Biochemist: The target is a bacterial cytochrome c domain-containing protein, and the binder is a nanobody. Both are numbered sequentially along the chains shown, not by an antibody scheme.
Target: MKQLFAMLTAGTFFYALVWSLSAPTASVQAAAGNAANGKKLYAAQCTVCHGVLGKGDGPAGKSLKPPARDLSSGVFKYGSSDAALAKLIKTGKSPMPGFANLSDQQLKDLVAYIRTLKKK
Starting nanobody: EVQLQASGGGLVQAGGSLRLSCAASRSISSMSLLGWYRQAPGKQRELVASIFINGGTYYPDSVKGRFAISRDNAENTVYLQMNSLKPEDTAVYYCNTYHAELGEFWGQGTQVTVSS

Structure prediction before any mutation:
């Protein structure tokens, strides 16, 4: 039976800092579009061309070439996804000006409101 | 309730320039859209320039690159700069405004005549 060296090496605590850099991947949930906020933006900036109900019948909309789109149809020439509509509003397409000053949340809010204009 | 007075029309030779002014009786900073229209004899009134509340502009192809709309909110005045004028630009020019709550208002016309 053995004998041996009980060498108590005085342990230098080496902090091997294993920083497990599991950065917390917080999922940033994008806020849904708020149609009530979208309605305020629409009334101030869109109604003059697209009309109160989105029919493309605003007082200036018929004078444009091409005329303002009927948003109540639910048919969108340049794409129908929320992202496509937001991009179109932000960048514009003549004769509709771009609204580059609107934040991504304001664009989502506008798109949410525009969806409410669809007739059944 | 909004009175608009257009001025600056007159006779000019082809290739020349004119600047139209439209003075409003009320602040224009809250107007959702300001515009210039023209009507030649026997023709329908047509839009020639718009300026939106966000500062964006629109021009039909017939005047694009030659006409420029602008506004001075401090003077409550909208302008139409017309360059490289052609005889086909001869018309009565009208300004109008759209206010979200007050509605649409039109100015009196100002005659522009471009001689060849």
């Amino acid at each position: 039976m053995k004998q041996l060296f009980a060498m108590l090496t005085a342990g230098t605590f080496f902090y091997a800092l294993v920083w497990s850099l599991s950065a917390p991947t917080a999922s940033v949930q994008a806020a849904a579009g708020n149609a009530a906020n979208g309605k305020k933006l629409y009334a101030a900036q869109c109604t003059v061309c697209h009309g109160v109900l989105g029919k493309g019948d605003g007082p200036a909309g018929k004078s444009l070439k091409p005329p303002a789109r009927d948003l109540s149809s639910g048919v969108f020439k340049y794409g129908s996804s929320d992202a496509a509509l937001a991009k179109l509003i932000k960048t514009g397409k003549s004769p509709m000006p771009g609204f580059a000053n609107l934040s991504d949340q304001q664009l989502k809010d506008l798109v949410a409101y525009i969806r409410t204009l669809k007739k059944k | 309730e909004v009175q608009l007075q257009a001025s600056g029309g007159g006779l000019v030779q082809a290739g020349g320039s004119l600047r139209l002014s439209c003075a409003a009786s009320r602040s224009i900073s809250s107007m959702s859209l300001l515009g210039w229209y023209r009507q030649a004899p026997g023709k329908q009134r047509e839009l020639v320039a718009s300026i939106f509340i966000n500062g964006g502009t629109y021009y039909p192809d017939s005047v694009k690159g030659r006409f420029a709309i602008s506004r001075d909110n401090a003077e409550n005045t909208v302008y139409l700069q017309m360059n490289s004028l052609k005889p086909e630009d001869t018309a009565v020019y009208y300004c109008n405004t759209y206010h979200a709550e007050l509605g649409e208002f039109w100015g009196q016309g100002t005659q522009v005549t471009v001689s060849s």
Everything we say about structure or binding here is a computed prediction; none of it has been measured. The first change is p.Tyr98Glu, in CDR3. In the parent, Tyr98 packs against the target's Val48 and Pro59. Does the new design bind more or less avidly?

Structural biologist: Less avidly, by prediction. The model gives no reliable placement for Glu98, so its contacts can't explain the result. A likely reason is that a negative charge is a poor replacement for an aromatic ring beside nonpolar Val48 and Pro59.

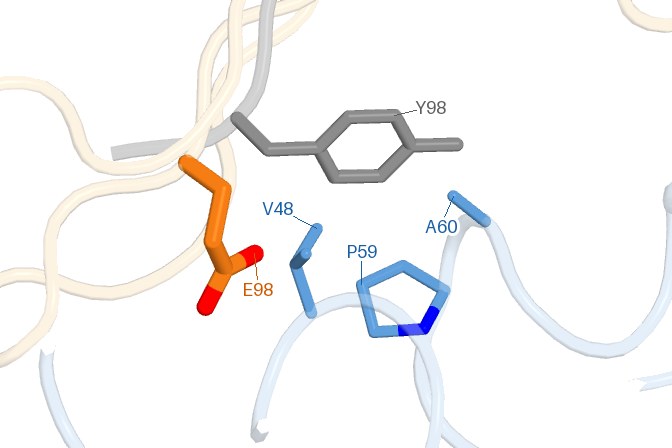
Close-up of p.Tyr98Glu, with the old side chain gray, the new one orange, and target residues Val48, Pro59 and Ala60 blue. The close-ups each come from a single predicted structure, whose polar contacts are dashed; the text goes by what most predictions agree on, which may be fewer bonds.

Biochemist: The parent is still the starting nanobody, then. Next is p.Phe52Pro in CDR2, where Phe52 packs on the target's Pro97. Would swapping the parent for this design improve our hit?

Structural biologist: No, the prediction is a setback. Pro52 has no dependable modelled position, so we can't see what replaces the old contact. Proline is smaller and has no aromatic ring, which probably leaves less surface to set against Pro97.

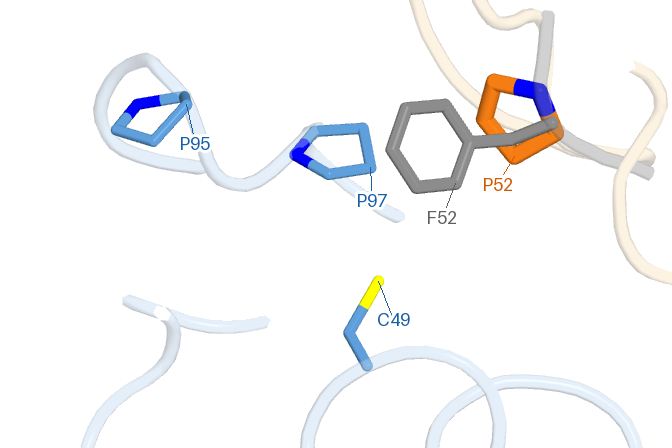
Close-up of p.Phe52Pro with target residues Cys49, Pro95 and Pro97.

Biochemist: Keeping the same parent, consider p.Tyr58Asn, also in CDR2. Tyr58 packs on the target's Leu64 and Pro95, and its side chain hydrogen-bonds to the backbone of Lys65. Is the change likely to be harmful?

Structural biologist: Yes, it is predicted to be harmful. The pose of Asn58 is too uncertain to read contacts from. Asparagine is polar, but it is smaller than tyrosine and lacks the ring, so it is probably a weaker partner for Leu64 and Pro95.

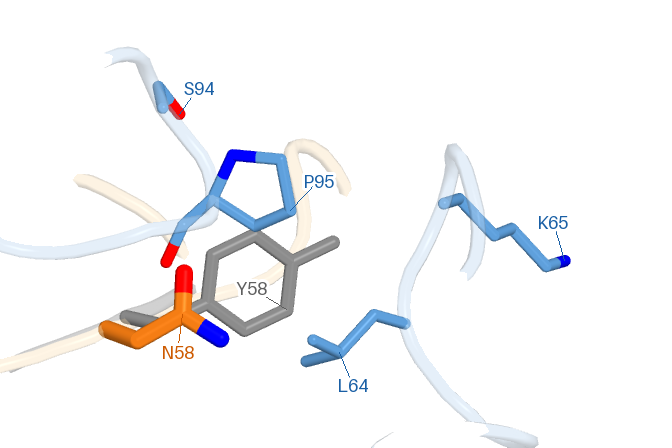
Close-up of p.Tyr58Asn with target residues Leu64, Lys65, Ser94 and Pro95.

Biochemist: What if the replacement is greasy instead? With p.Tyr58Ile on the unchanged parent, the same contacts to Leu64, Pro95 and the Lys65 backbone are at stake. What happens to affinity?

Structural biologist: Affinity is predicted to fall. Again the model doesn't place the new side chain with confidence. Isoleucine is hydrophobic, but it has no hydroxyl and so can't make the tyrosine side chain's hydrogen bond to Lys65, which may be part of the cost.

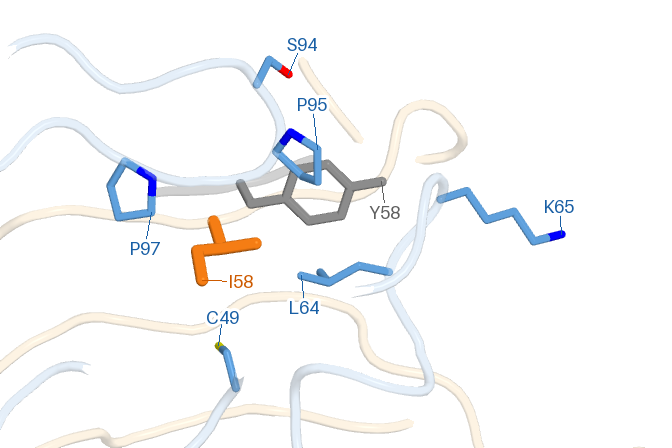
Close-up of p.Tyr58Ile with target residues Cys49, Leu64, Lys65, Ser94, Pro95 and Pro97.

Biochemist: Back to CDR3 and the same parent, with p.Tyr98Leu. This keeps a nonpolar side chain facing Val48 and Pro59. Is it an upgrade?

Structural biologist: No, a downgrade by prediction. Leu98 has no trustworthy pose, so the contacts are silent on the cause. Leucine avoids the charge of glutamate, yet it is smaller than tyrosine and not aromatic, and that may be what hurts.

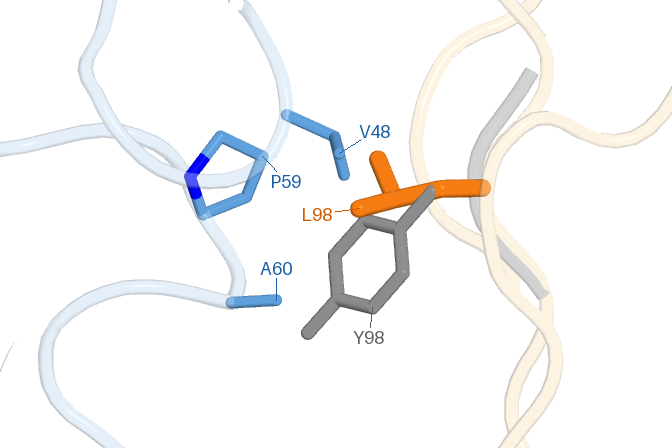
Close-up of p.Tyr98Leu, laid onto the earlier design's pose, with target residues Val48, Pro59 and Ala60.

Biochemist: And p.Tyr98Val, smaller still, in place of the tyrosine that packs on Val48 and Pro59? Would that design be a stronger or a weaker candidate than the parent?

Structural biologist: Weaker, according to the prediction. The modelled position of Val98 is unreliable too. The loss of side-chain size is a plausible reason, as with leucine.

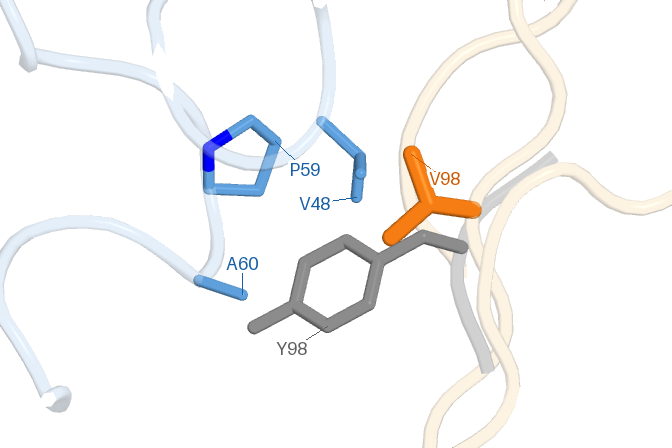
Close-up of p.Tyr98Val with target residues Val48, Pro59 and Ala60.

Biochemist: The starting nanobody remains the parent. In CDR2, Ile53 packs on the target's Gln45. Does p.Ile53Leu make the design bind more avidly, less avidly, or neither?

Structural biologist: About equally avidly, the model predicts. Leu53 still packs on Gln45. The two side chains are both hydrophobic and nearly the same size, so a small effect makes sense. The parent is kept.

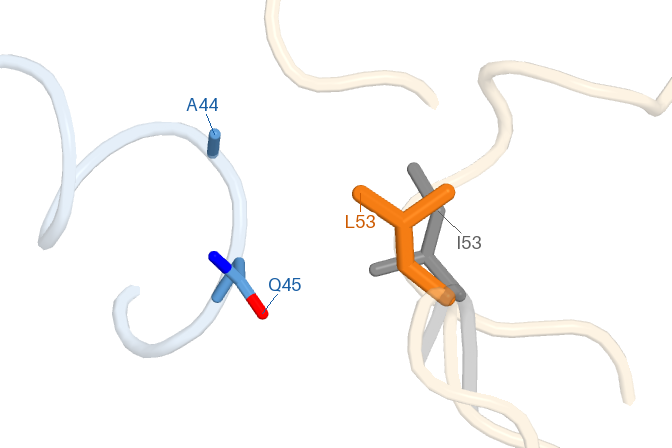
Close-up of p.Ile53Leu with target residues Ala44 and Gln45.

Biochemist: Now p.Ala100His in CDR3. Ala100 makes only marginal contact with the target's Ala43. Would exchanging the parent for this design improve the hit?

Structural biologist: Yes, a predicted improvement, so this design becomes the parent. His100 packs on both Ala43 and Ala44. The larger side chain probably covers helix surface that alanine was too short to use.

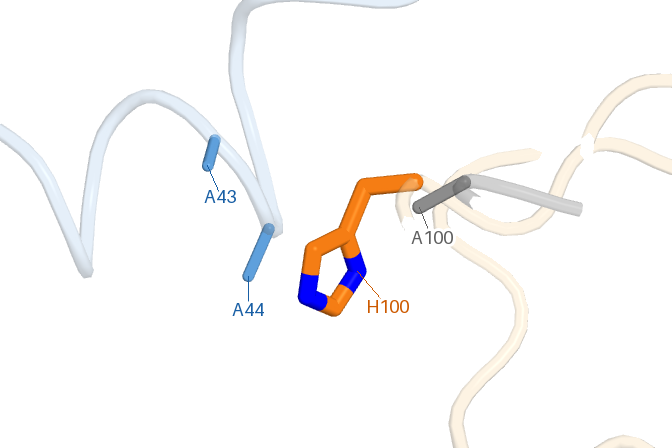
Close-up of p.Ala100His with target residues Ala43 and Ala44.

Biochemist: With His100 in the parent, let's revisit position 58. Tyr58 still packs on Leu64 and Pro95 and bonds to the Lys65 backbone. Is p.Tyr58His likely to be harmful?

Structural biologist: Likely harmful, by prediction. His58 does keep the packing on Leu64 and Pro95, but the hydrogen bond to Lys65 is gone. Losing that bond, along with some ring size, may account for the drop.

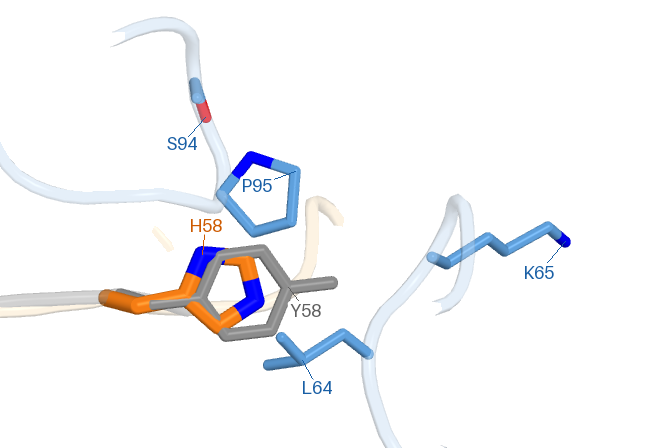
Close-up of p.Tyr58His with target residues Leu64, Lys65, Ser94 and Pro95.

Biochemist: The parent still has His100 as its only change. In CDR1, Leu33 packs on the target's Val48. What happens to affinity with p.Leu33Trp?

Structural biologist: Affinity is predicted to rise by a large margin, and the design becomes the parent. Trp33 packs on Val48, Cys49, Ala60 and Leu64. Neighbouring Ser32 loses its packing on Val48 and its hydrogen bond to the Ala44 backbone. The broad, mostly nonpolar surface of tryptophan seems to more than repay that.

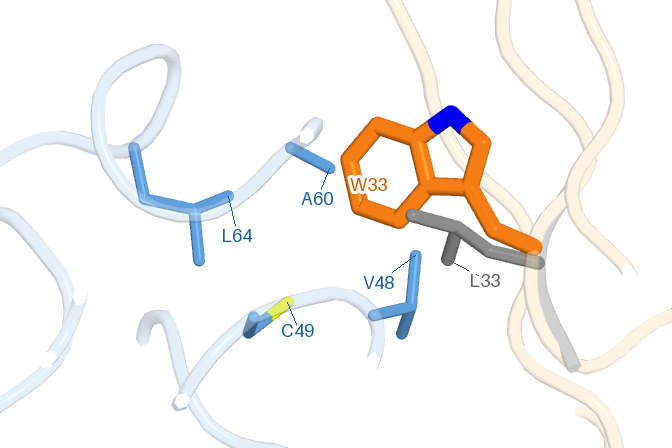
Close-up of p.Leu33Trp with target residues Val48, Cys49, Ala60 and Leu64.

Biochemist: So the parent now carries Trp33 and His100. Gly56, in CDR2, makes slight contact with the target's Pro97. Is p.Gly56Phe an upgrade?

Structural biologist: More of a sidegrade, by prediction, so the parent stays. Phe56 packs on Ser94, Pro95, Met96 and Pro97, Tyr98 gains a hydrogen bond to Thr47, and the binder's Glu104 packs on Pro59. Against that, Ile53 lets go of Gln45 and Asn54 of Phe99. The gains and losses may roughly cancel.

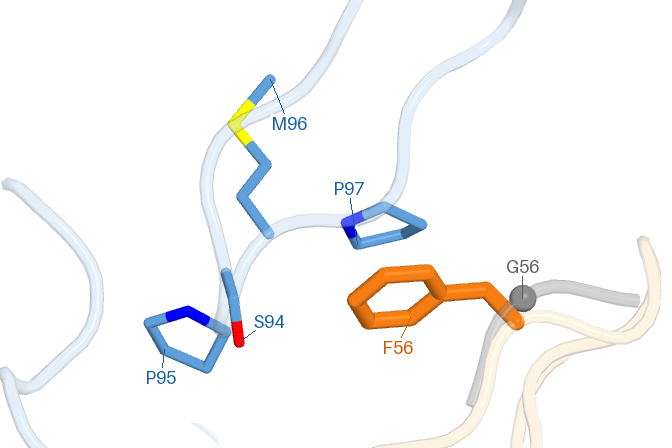
Close-up of p.Gly56Phe with target residues Ser94, Pro95, Met96 and Pro97.

Biochemist: On that same parent, take p.Phe52Asn, which replaces the ring that packs on Pro97. Is the design a stronger or a weaker candidate?

Structural biologist: Weaker, the prediction says. Asn52 still packs on Pro97 and adds a hydrogen bond to the Gly98 backbone. Asn54 gives up its own bond there, but bonds to Gln45 and packs on Asn101. The contact tally alone doesn't explain the decline; the lost aromatic surface is a reasonable suspect.

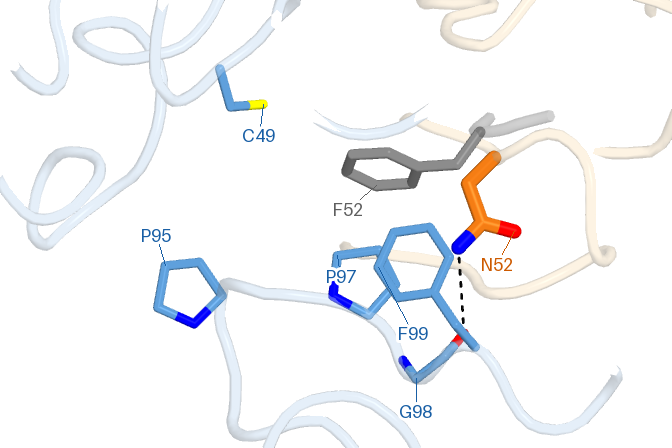
Close-up of p.Phe52Asn with target residues Cys49, Pro95, Pro97, Gly98 and Phe99.

Biochemist: Let's repeat p.Tyr98Val, now on the parent with Trp33 and His100. Tyr98 again packs on Val48 and Pro59. Is binding more or less avid this time?

Structural biologist: Neither; it is predicted to be about equal, and the parent is retained. Val98 keeps both contacts, while Ser32 packs on Val48 and bonds to the Ala44 backbone. The altered surroundings may make the smaller side chain tolerable, but we can't say whether Trp33, His100 or both are responsible.

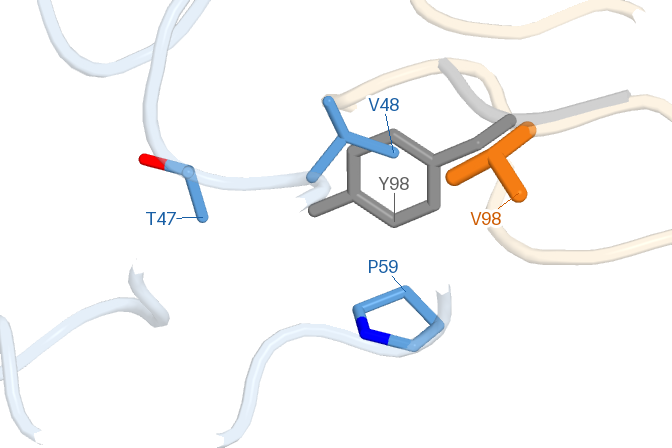
Close-up of p.Tyr98Val with target residues Thr47, Val48 and Pro59.

Biochemist: Then Ser32 itself, in CDR1. In this parent it lies lightly against the target's Ala44, Gln45 and Val48. Would p.Ser32Asp improve the hit?

Structural biologist: No, a severe setback is predicted. Asp32 makes only slight contact with Ala43 and Ala44. Phe52 gains packing on Cys49, but Trp33 loses Leu64, Ile53 loses Gln45 and Asn54 loses Phe99. A bulkier, more polar side chain appears to fit badly here.

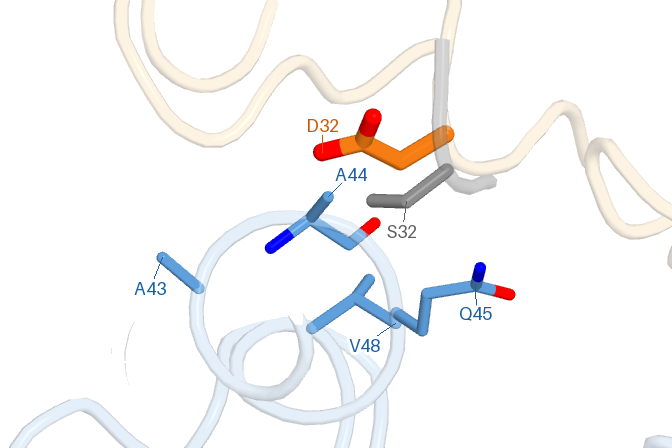
Close-up of p.Ser32Asp with target residues Ala43, Ala44, Gln45 and Val48.

Biochemist: Would removing the charge help? On the same parent, p.Ser32Asn puts a neutral side chain near Ala44, Gln45 and Val48. Is it likely to be harmful?

Structural biologist: Yes, and strongly so by prediction. Asn32 hydrogen-bonds to the Ala44 backbone, yet the binder's Tyr37 loses its bond to Ser63 and Ile53 its packing on Gln45. Since neutral asparagine also fares badly, charge can't be the whole story; size beyond serine may matter.

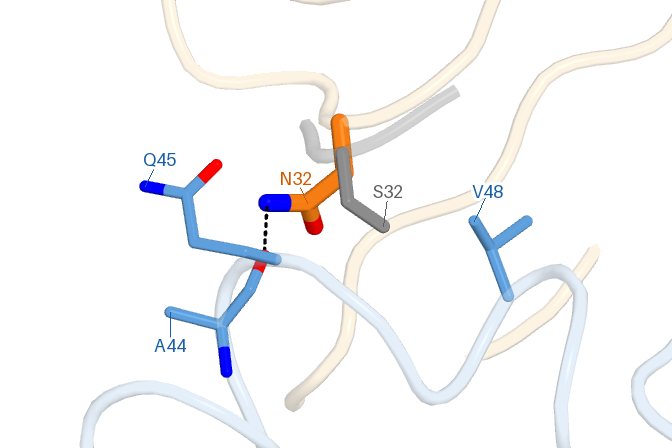
Close-up of p.Ser32Asn with target residues Ala44, Gln45 and Val48.

Biochemist: Position 58 once more, still on the Trp33 and His100 parent. Here Tyr58 packs on Leu64 and Pro95, without the earlier bond to Lys65. What does p.Tyr58Val do to affinity?

Structural biologist: Affinity is predicted to fall steeply. Val58 holds on to Pro95 but loses Leu64. Valine is probably too small to cover both residues.

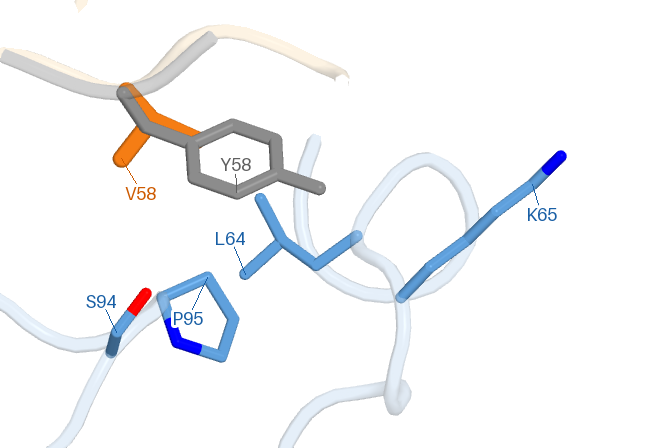
Close-up of p.Tyr58Val with target residues Leu64, Lys65, Ser94 and Pro95.

Biochemist: And p.Asn54Tyr, in CDR2? The parent's Asn54 packs on Pro97 and Phe99, and its side chain bonds to the Gly98 backbone. Is the change an upgrade?

Structural biologist: No, a downgrade by prediction. Tyr54 packs on Gln45 and Asn101 instead, the listed contacts with Pro97, Gly98 and Phe99 disappear, and Ile53 no longer packs on Gln45. The added ring doesn't seem to make up for what asparagine was doing.

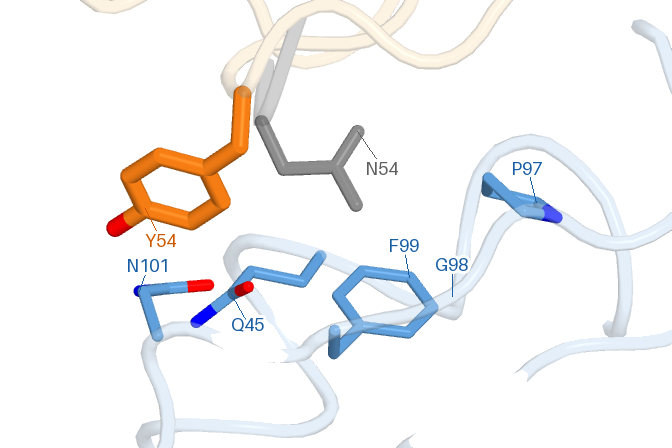
Close-up of p.Asn54Tyr with target residues Gln45, Pro97, Gly98, Phe99 and Asn101.

Biochemist: Which design stands as the overall best?

Structural biologist: The parent we have just been using: the starting nanobody plus p.Ala100His and p.Leu33Trp. It is predicted to bind far better than the start, though its modelled interface is only moderately confident.
Best design: EVQLQASGGGLVQAGGSLRLSCAASRSISSMSWLGWYRQAPGKQRELVASIFINGGTYYPDSVKGRFAISRDNAENTVYLQMNSLKPEDTAVYYCNTYHHELGEFWGQGTQVTVSS

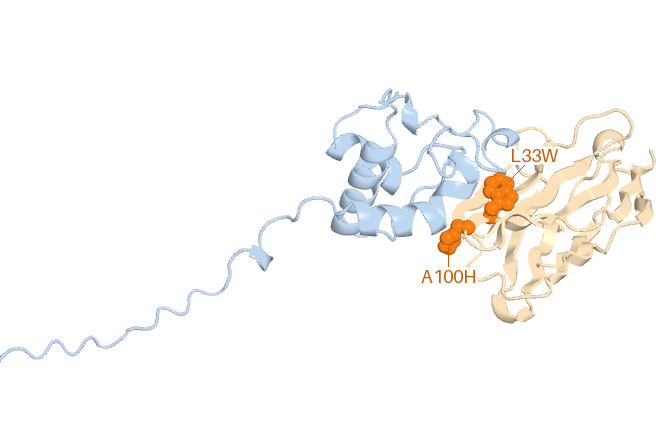
The whole final complex, with the target pale blue, the binder pale orange, and the side chains that differ from the start shown as orange spheres.

Biochemist: What, then, does this target want from a binder?

Structural biologist: The predictions favor a large aromatic side chain at 33, where tryptophan spans Val48, Cys49, Ala60 and Leu64, and a side chain at 100 long enough to reach Ala43 and Ala44, as histidine does. They favor keeping tyrosine at 58 against Leu64 and Pro95, since asparagine, isoleucine, histidine and valine all rank lower. Phenylalanine suits 52, beside Pro97, better than proline or asparagine, and asparagine at 54 suits the Pro97 to Phe99 loop better than tyrosine.

Biochemist: And where is there freedom, or danger?

Structural biologist: Position 53 accepts isoleucine or leucine against Gln45, and a phenylalanine at 56 adds contacts without a predicted gain. Position 98 depends on context: valine ranks lower in the starting nanobody but level once Trp33 and His100 are both present. Glutamate and leucine also rank lower there, though they were tried only in the starting nanobody. The clearest thing to avoid is enlarging Ser32 to aspartate or asparagine, even when the new side chain finds a hydrogen bond.